# Editing an antibody against the J domain of DnaJ

A histidine stands at the turn from helix to loop in this binding site, opening the conserved His-Pro-Asp motif. The target is the J domain of the chaperone protein DnaJ from Hyphomonas neptunium, and the binder is an antibody Fv. Nothing here is measured: all structures and outcomes are computed.

Target sequence: DYYEVLGVERGVDEKALKSAYRKLAMKYHPDQNAGDTAAEDKFKEVGEAYAILSDPQKRAAYDRYG

Starting binder: VH: QVQLQQSGAELVRAGSSVKMSCKASGYTYTKPPRNWVKQRPGQGLEWIGYISPGNDEPSYNEKFKGKTTLTVDRSSSTAYMQLRSLTSEDAAVYFCARRLKTLTPNEDDVRGSWGQGTTLTVSS VL: DIQMTQTTSSLSASLGDRVTISCRASQDIIINLNWYQQKPDGTVKLLIYYADPLVSGVPSRFSGSGSGTDYSLTISNLEHEDIATYFCQQILRPPYTFGGGTKLEIK

In silico complex, binder last:
């Protein structure tokens, strides 16, 4: 669940969503976590979640169809 | 505040090698810089590579993999970059930098994050 | 590699003006974008990270915006100290490429 990945509620507004993403992206960025495969996977996972949830059309589709 | 002091300008003959340094210092605990950037006039900025803070393993932009060797010495808080087989294409200003991003907007991590630059000139 | 393009290489403006510097990525960088200022003496500092938050101590007349592939840096009420070259950089994945820079001059 993308909302779970970003640690936010389904009703989250755009500003809070962006802030949550930035915090996680910075935490797991390869610059701080090179060689850590789990962190690299998490970095990609949070990026995917934000890419979907930050686009109103993609978010609406996700909320509807899963 | 953290300051990055880079070694002085270099004039080096084509075909030879050069090793430049970047020392981090401050009032308290300081970490060595981990990123290097090349700036040629008219060519903008190029990221060369970085050294992972966890295990000190270098990762390189493929463009520079055969050209450069990046190392750190944690005990002296100094980063080193060696360039080999110098050509006129290597003539540039080289910057060291601590982080490409920050975990928090801490001015000391960011404002002191780039060195003053080392100018490399390559002679025939 | 992700390519970063700043189409305006040089820009001339008057004190007090508002200017906007554009930066375009060759693919979606998911707001993983930094803005840097390089002063004429060569010193470089980070102004904005992750597209829009200001680094502490950066004047509020600087602002960043954008998403996807299109980003911009806006400087309001230009001052002499703003004479510099401005670079964007994507930080999504290596190589962490820079835009070509936009040199700002005060006329």
């Amino acid at each position: 669940d993308y909302y779970e990945v970003l640690g936010v509620e389904r009703g989250v507004d755009e500003k809070a969503l962006k802030s949550a993403y930035r915090k996680l992206a910075m935490k797991y960025h390869p610059d701080q976590n090179a060689g850590d495969t789990a962190a690299e996977d998490k970095f990609k996972e949070v990026g995917e979640a934000y890419a979907i949830l930050s686009d109103p059309q993609k978010r609406a589709a996700y909320d509807r169809y899963g | 505040q953290v300051q990055l002091q880079q070694s002085g300008a270099e004039l080096v003959r084509a075909g030879s090698s050069v090793k430049m340094s970047c020392k981090a210092s401050g009032y308290t605990y300081t970490k060595p810089p981990r990123n290097w950037v090349k700036q040629r006039p008219g060519q903008g900025l190029e990221w060369i590579g970085y050294i992972s803070p966890g295990n000190d393993e270098p990762s390189y932009n493929e463009k520079f993999k055969g050209k450069t060797t990046l190392t750190v010495d944690r005990s002296s808080s100094t980063a080193y970059m060696q360039l080999r087989s110098l050509t006129s294409e290597d003539a540039a200003v080289y910057f060291c930098a601590r982080r490409l991003k920050t975990l928090t907007p801490n001015e000391d991590d960011v404002r002191g994050s780039w060195g003053q630059g080392t100018t490399l000139t390559v002679s025939s | 590699d992700i390519q970063m393009t700043q189409t305006t290489s040089s820009l001339s403006a008057s004190l007090g003006d508002r200017v906007t510097i554009s930066c375009r990525a060759s693919q979606d960088i998911i707001i993983n974008l930094n803005w840097y200022q390089q002063k004429p003496d060569g010193t470089v500092k980070l102004l904005i990270y992750y597209a829009d938050p200001l680094v502490s101590g950066v004047p509020s007349r600087f602002s960043g915006s954008g998403s996807g592939t299109d980003y911009s840096l806006t400087i309001s009420n230009l001052e002499h100290e703003d004479i510099a070259t401005y670079f964007c950089q994507q930080i999504l994945r290596p190589p962490y490429t820079f835009g070509g820079g936009t040199k700002l001059e005060i006329k």

Heavy-chain residues carry the prefix H: and light-chain residues L:, while unprefixed residues belong to the target. Numbering is sequential along each chain. Every step edits the current lead, initially the starting binder, and is compared with it.

## 1. CDR-H1 and CDR-H3

Neither H:Pro33 nor H:Asn106 keeps steady contact with the target. Would H:p.Pro33Val/H:p.Asn106Asp change predicted binding?

Yes, it strengthens, and this variant becomes the current lead. The new residues make no lasting contact either, so contacts leave the gain unexplained. Replacing proline frees a backbone NH and may let the loop settle differently.

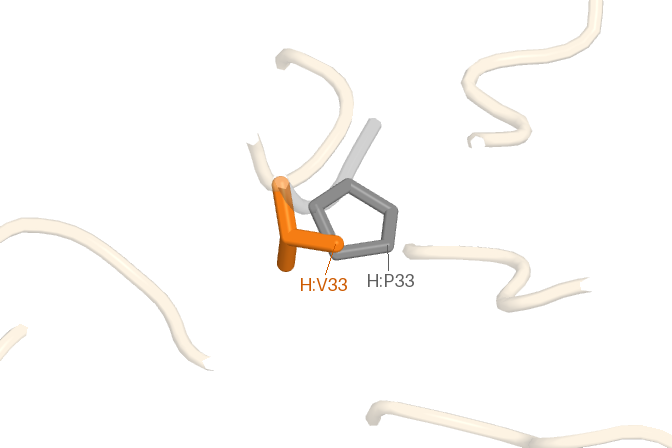
H:p.Pro33Val has no target residue near enough to draw; in the close-ups, old side chains are gray, new ones orange and target residues blue. Throughout, dashed lines are the polar contacts of just the one model drawn; a bond that most other predictions lack is treated as absent in the text.

## 2. CDR-H3 and CDR-L2

H:Leu103 rests against Met26, and L:Asp52 forms salt bridges with Lys18 and Arg22. Should H:p.Leu103Gln/L:p.Asp52Ser be expected to bind worse than the current lead?

Yes, worse, so it is dropped. H:Gln103 only grazes Lys23. L:Ser52 hydrogen-bonds to Arg22 but cannot balance the positive charges on this helix. Either the lost charge pairing or the lost hydrophobic contact could be responsible.

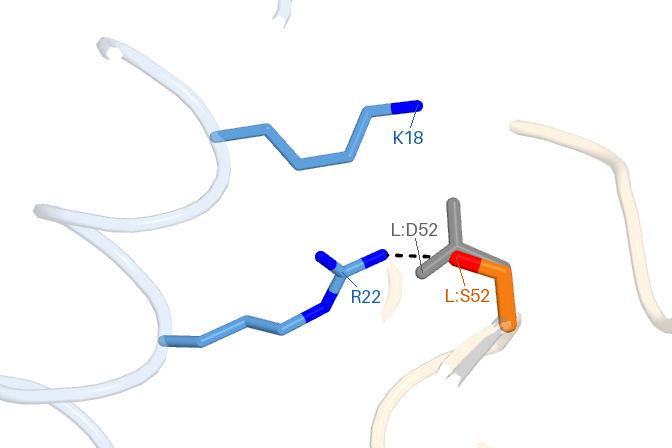
L:p.Asp52Ser is shown with Lys18 and Arg22.

## 3. CDR-L2 and CDR-L3

L:Asp52 pairs with Lys18 and Arg22, while L:Tyr96 lies against His29, the motif's histidine. Is L:p.Asp52Tyr/L:p.Tyr96Arg likely to improve, impair or maintain binding?

It is predicted to impair binding severely and is discarded. No reliable arrangement of the complex emerges. Removing an acid and adding an arginine plausibly suits this basic surface poorly.

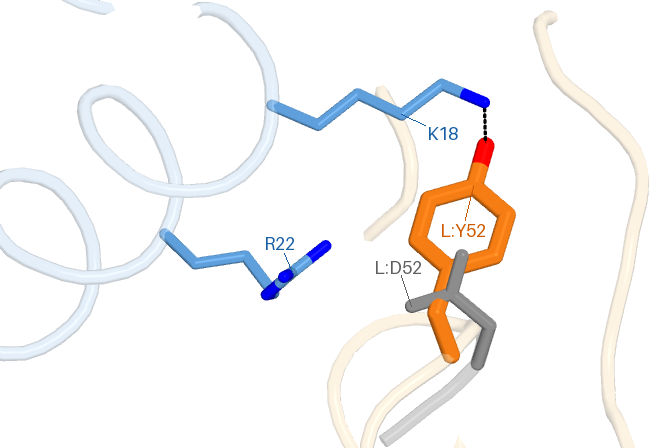
L:p.Asp52Tyr appears beside Lys18 and Arg22.

## 4. CDR-H3 and CDR-L3

H:Leu100 makes a backbone hydrogen bond to Asp31, and L:Leu92 leans on Phe43. Is H:p.Leu100Ile/L:p.Leu92Gly likely to gain or lose affinity?

It is expected to lose affinity, and the lead stays. H:Ile100 has no steady contact, perhaps because branching near the backbone shifts the loop. L:Gly92, lacking a side chain, scarcely reaches Phe43. Both losses may contribute.

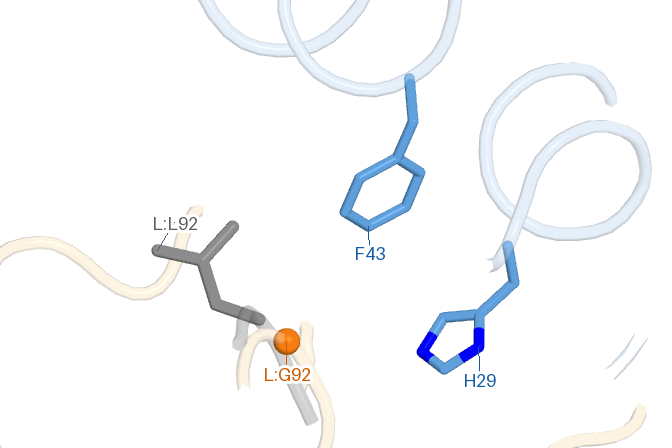
L:p.Leu92Gly is drawn with His29 and Phe43.

## 5. Neighbors in CDR-L3

The backbone of L:Ile91 hydrogen-bonds to His29, next to where L:Leu92 meets Phe43. Does L:p.Ile91Leu/L:p.Leu92Lys send predicted binding up, down or nowhere?

Far down, so neither edit is kept. L:Leu91 preserves the backbone bond, but L:Lys92 hardly touches Phe43, and H:Tyr50 loses its hydrogen bond to the Pro30 backbone. A charged side chain probably covers the aromatic ring poorly, though the other edit may also cost something.

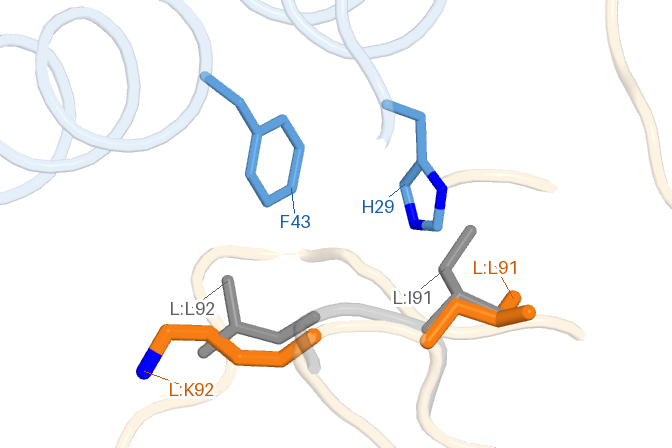
L:p.Ile91Leu/L:p.Leu92Lys is shown near His29 and Phe43.

## 6. Light framework and CDR-L2

The framework residue L:Tyr49 sits against Met26, and L:Asp52 engages Lys18 and Arg22. Would L:p.Tyr49Lys/L:p.Asp52Pro bind any differently in the model?

Yes, much more weakly, and it is set aside. Its placement on the target is uncertain. Lysine brings positive charge toward a basic helix, while proline removes the acid and constrains the loop; either could be disruptive.

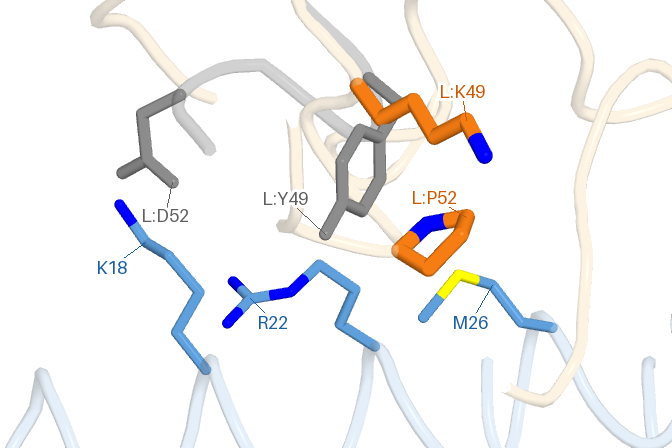
L:p.Tyr49Lys/L:p.Asp52Pro is laid onto the earlier design's pose, with Lys18, Arg22 and Met26.

## 7. CDR-H1 and CDR-L2

H:Arg34 has no regular target partner, whereas L:Pro53 nestles against Arg22. Is H:p.Arg34Ile/L:p.Pro53Leu expected to bind worse than the current lead?

No, about the same, and the lead is retained. H:Ile34 remains uninvolved, and L:Leu53 takes over the Arg22 contact, presumably because either nonpolar residue can lie along arginine's carbon chain. Elsewhere, H:Val33 gains contact with Asp31 and H:Pro53 leaves Gln32, with little net effect.

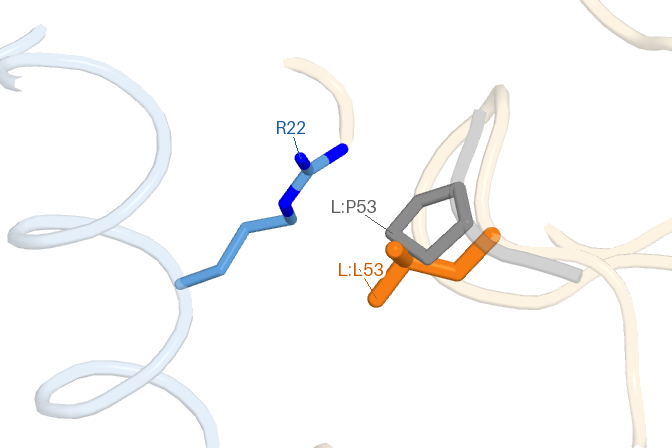
L:p.Pro53Leu is pictured with Arg22.

## 8. CDR-H2 and CDR-L1

H:Ser52 touches Ala34 and hydrogen-bonds to its backbone, while L:Asn32 hydrogen-bonds to Tyr21. Would H:p.Ser52Leu/L:p.Asn32Tyr improve, impair or maintain binding?

The prediction is a large impairment, so the pair is dropped. The model finds no dependable fit. Both edits put larger side chains where small polar ones make hydrogen bonds, so crowding is a possible cause.

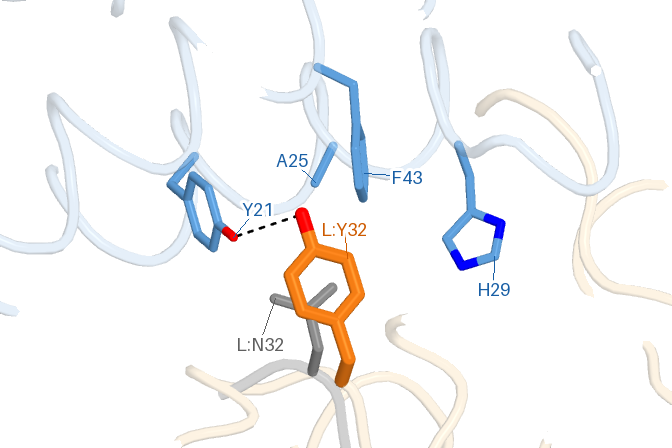
L:p.Asn32Tyr is shown among Tyr21, Ala25, His29 and Phe43.

## 9. CDR-H3 and CDR-L2

H:Leu100 bonds to Asp31 through its backbone, and L:Asp52 pairs with Lys18 and Arg22. Should H:p.Leu100Tyr/L:p.Asp52Ser gain or lose affinity?

A loss is predicted, leaving the lead unchanged. H:Tyr100 contacts His29 instead of Asp31, L:Ser52 again hydrogen-bonds to Arg22, and the H:Tyr50 bond to Pro30 disappears. Serine has now fared worse with different partner edits, suggesting that a neutral hydrogen bond cannot replace the charge pairing.

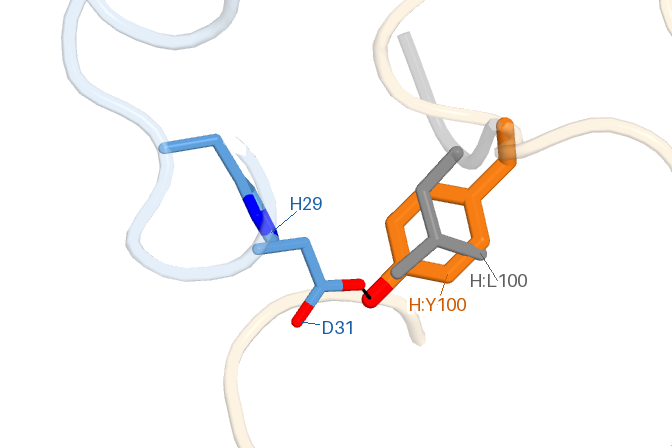
H:p.Leu100Tyr appears with His29 and Asp31.

## 10. CDR-H2 and CDR-L1

H:Ser52 bonds to the Ala34 backbone, and L:Ile31 fits against the target's Lys18, Tyr21 and Tyr50. Is computed binding up, down or flat with H:p.Ser52Gly/L:p.Ile31Phe?

Sharply down, and the variant is discarded. No trustworthy complex is obtained. Glycine gives up the side chain facing Ala34, and phenylalanine may be too large for the isoleucine's niche, but their effects cannot be separated.

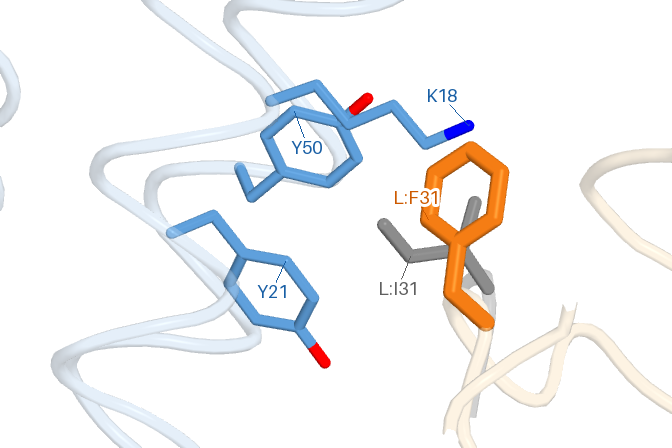
L:p.Ile31Phe is drawn with the target's Lys18, Tyr21 and Tyr50.

## 11. Light framework and CDR-L3

L:Tyr49 covers Met26, and L:Leu92 covers Phe43. Would L:p.Tyr49Asp/L:p.Leu92Tyr alter predicted binding?

Yes, it weakens, and the edits are not kept. L:Asp49 only brushes Met26, while L:Tyr92 still sits against Phe43. Uncovering the methionine is the more visible loss: a short, charged side chain seems a poor match for it. The tyrosine's own effect is unknown.

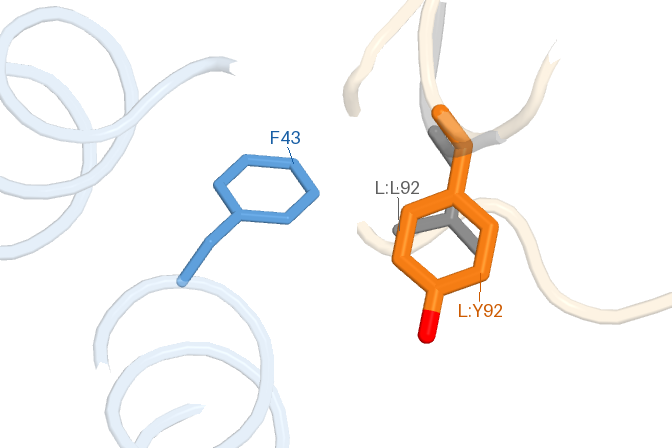
L:p.Leu92Tyr is shown beside Phe43.

## 12. CDR-H2 and CDR-L2

H:Asn55 grazes Ala34, while L:Tyr50 spreads across Arg22, Ala25 and Met26. Should H:p.Asn55Asp/L:p.Tyr50Asn be expected to bind worse than the current lead?

Yes, far worse, so it is dropped. Its position on the target cannot be established. Asparagine is probably too small and polar to replace a ring spanning a turn of helix, although the added heavy-chain acid may contribute.

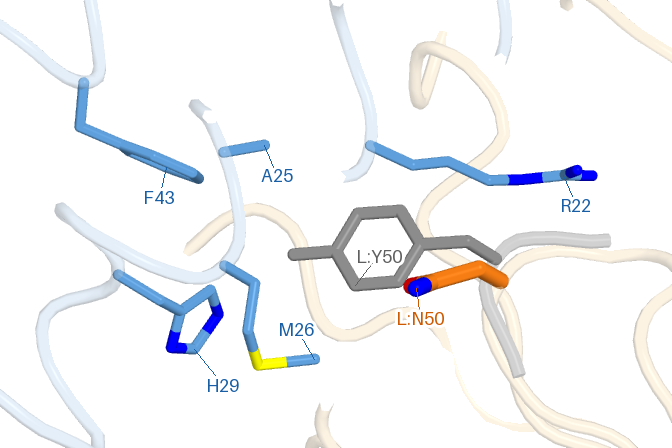
L:p.Tyr50Asn appears with Arg22, Ala25, Met26, His29 and Phe43.

## 13. CDR-H1 and CDR-H2

H:Pro32 has no steady target contact, and H:Ser52 touches Ala34 and bonds to its backbone. Is H:p.Pro32Gly/H:p.Ser52Asp likely to improve, impair or maintain binding?

It is predicted to improve binding greatly and becomes the current lead. H:Gly32 lightly touches Asp31 and Gln32. H:Val33, introduced in step 1, now lies against Asp31 and forms a backbone-to-backbone hydrogen bond with it. H:Asp52 still touches Ala34, but the hydrogen bond there passes to H:Asn55.

The H:Tyr50 bond to Pro30, the L:Ile30 bond to Tyr21 and the H:Pro53 contact with Gln32 are lost. Glycine's flexibility may let CDR-H1 fit the target loop more closely, though neither edit is tested alone.

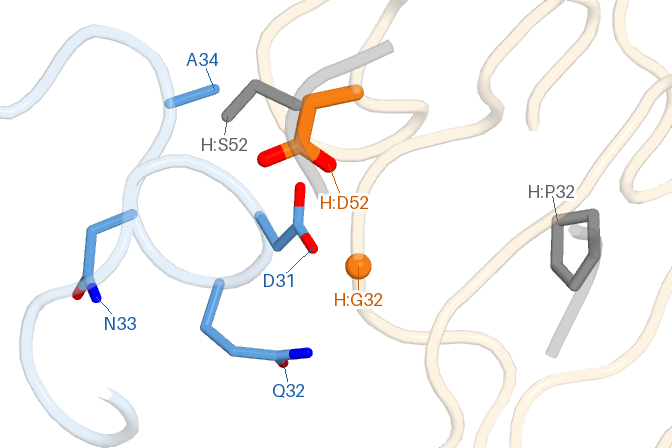
H:p.Pro32Gly/H:p.Ser52Asp is shown with Asp31, Gln32, Asn33 and Ala34.

## 14. CDR-H3 and CDR-L3

H:Lys101 just reaches Gln32, and L:Leu92 rests on Phe43. Is H:p.Lys101Phe/L:p.Leu92Arg likely to gain or lose affinity?

It is expected to lose affinity, so the lead stands. H:Phe101 picks up Met26 and His29, but L:Arg92 has little contact with Phe43. As with lysine in step 5, a charged replacement for this leucine is the likelier liability.

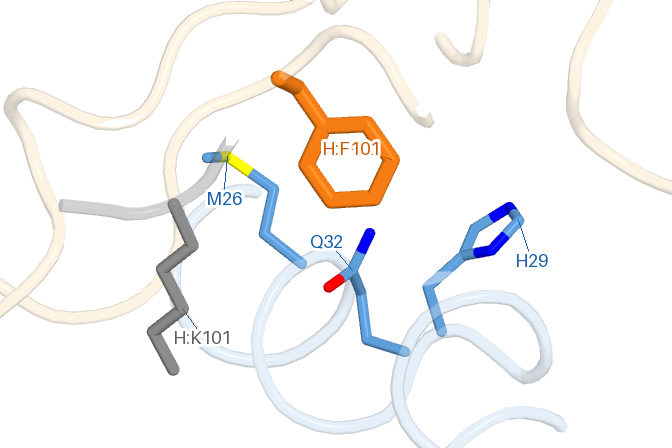
H:p.Lys101Phe is shown with Met26, His29 and Gln32, the old binder laid onto the new pose.

## 15. Within CDR-L2

L:Tyr50 lies across Arg22, Ala25 and Met26, and L:Asp52 pairs with Lys18 and Arg22. Does L:p.Tyr50Glu/L:p.Asp52Trp move predicted binding up or down, or leave it flat?

Steeply down, and it is set aside without a convincing bound structure. The loop still has an acid and an aromatic ring, but in exchanged places. Apparently each must face its own part of the helix.

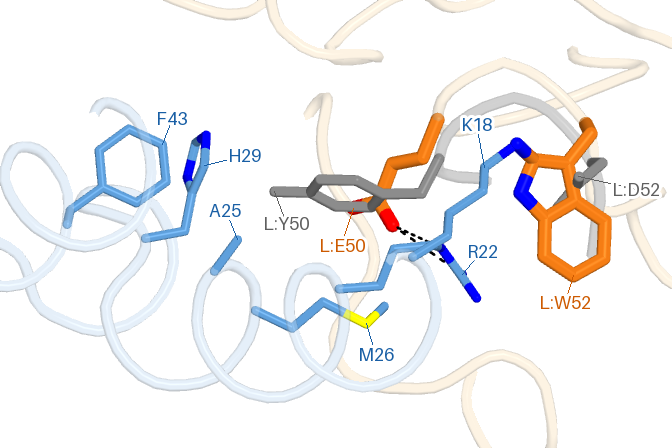
L:p.Tyr50Glu/L:p.Asp52Trp is drawn with Lys18, Arg22, Ala25, Met26, His29 and Phe43.

## 16. Within CDR-H3

H:Arg99 presses against Asp31 and forms a salt bridge with it, while H:Lys101 skims Gln32. Would H:p.Arg99Leu/H:p.Lys101Phe bind any differently in the model?

Yes, more strongly, and it becomes the current lead. H:Leu99 only grazes Asp31, and H:Phe101 does the same to Gln32. However, H:Asn35 and the H:Leu100 backbone now hydrogen-bond to Asp31, and H:Leu100 meets His29, while H:Asn55 loses its bond to Ala34.

Removing arginine may make room for these other partners, and shedding positive charge may suit a largely basic site. Phenylalanine also appears in the weaker step 14 variant, so its own contribution remains uncertain.

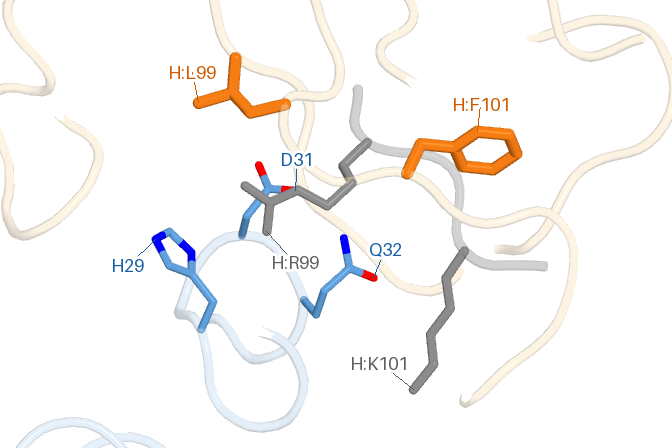
H:p.Arg99Leu/H:p.Lys101Phe is shown with His29, Asp31 and Gln32.

## The resulting design

The best design overall comes from step 16 and carries H:p.Pro32Gly/H:p.Pro33Val/H:p.Ser52Asp/H:p.Arg99Leu/H:p.Lys101Phe/H:p.Asn106Asp, with the light chain unchanged. It is predicted to bind far better than the starting binder, through a confidently modelled interface.

Final binder: VH: QVQLQQSGAELVRAGSSVKMSCKASGYTYTKGVRNWVKQRPGQGLEWIGYIDPGNDEPSYNEKFKGKTTLTVDRSSSTAYMQLRSLTSEDAAVYFCARLLFTLTPDEDDVRGSWGQGTTLTVSS VL: DIQMTQTTSSLSASLGDRVTISCRASQDIIINLNWYQQKPDGTVKLLIYYADPLVSGVPSRFSGSGSGTDYSLTISNLEHEDIATYFCQQILRPPYTFGGGTKLEIK

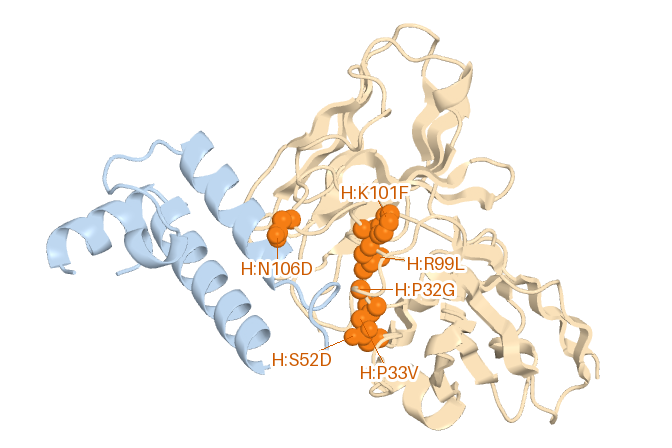
The final complex shows the target in pale blue, the binder in pale orange and side chains differing from the start as orange spheres.

## What does this target want from a binder?

Along the helices, the predictions favor an acid at L:Asp52 facing Lys18 and Arg22, and aromatic rings at L:Tyr49 and L:Tyr50 over Met26 and its neighbors. They also favor keeping aliphatic L:Ile30 and L:Ile31 against the target's Tyr21 and Tyr50, small polar L:Asn32 bonded to Tyr21, and hydrophobic L:Leu92 on Phe43.

At the loop, they favor close fit and hydrogen bonds. His29 meets L:Tyr96, H:Leu100 and the L:Ile91 backbone. Asp31 bonds to H:Asn35 and the backbones of H:Val33 and H:Leu100, with no salt bridge required. A proline-free stretch at H:Gly32 and H:Val33 accompanies this fit, as does short, polar H:Asp52 beside Ala34.

The predictions argue against removing the light-chain acid, putting charged residues against Met26 or Phe43, shrinking L:Tyr50, or enlarging L:Ile31 and L:Asn32. Because all edits come in pairs, these preferences are inferences, best supported at L:Asp52 and L:Leu92, where every variant carrying a replacement is predicted to bind worse.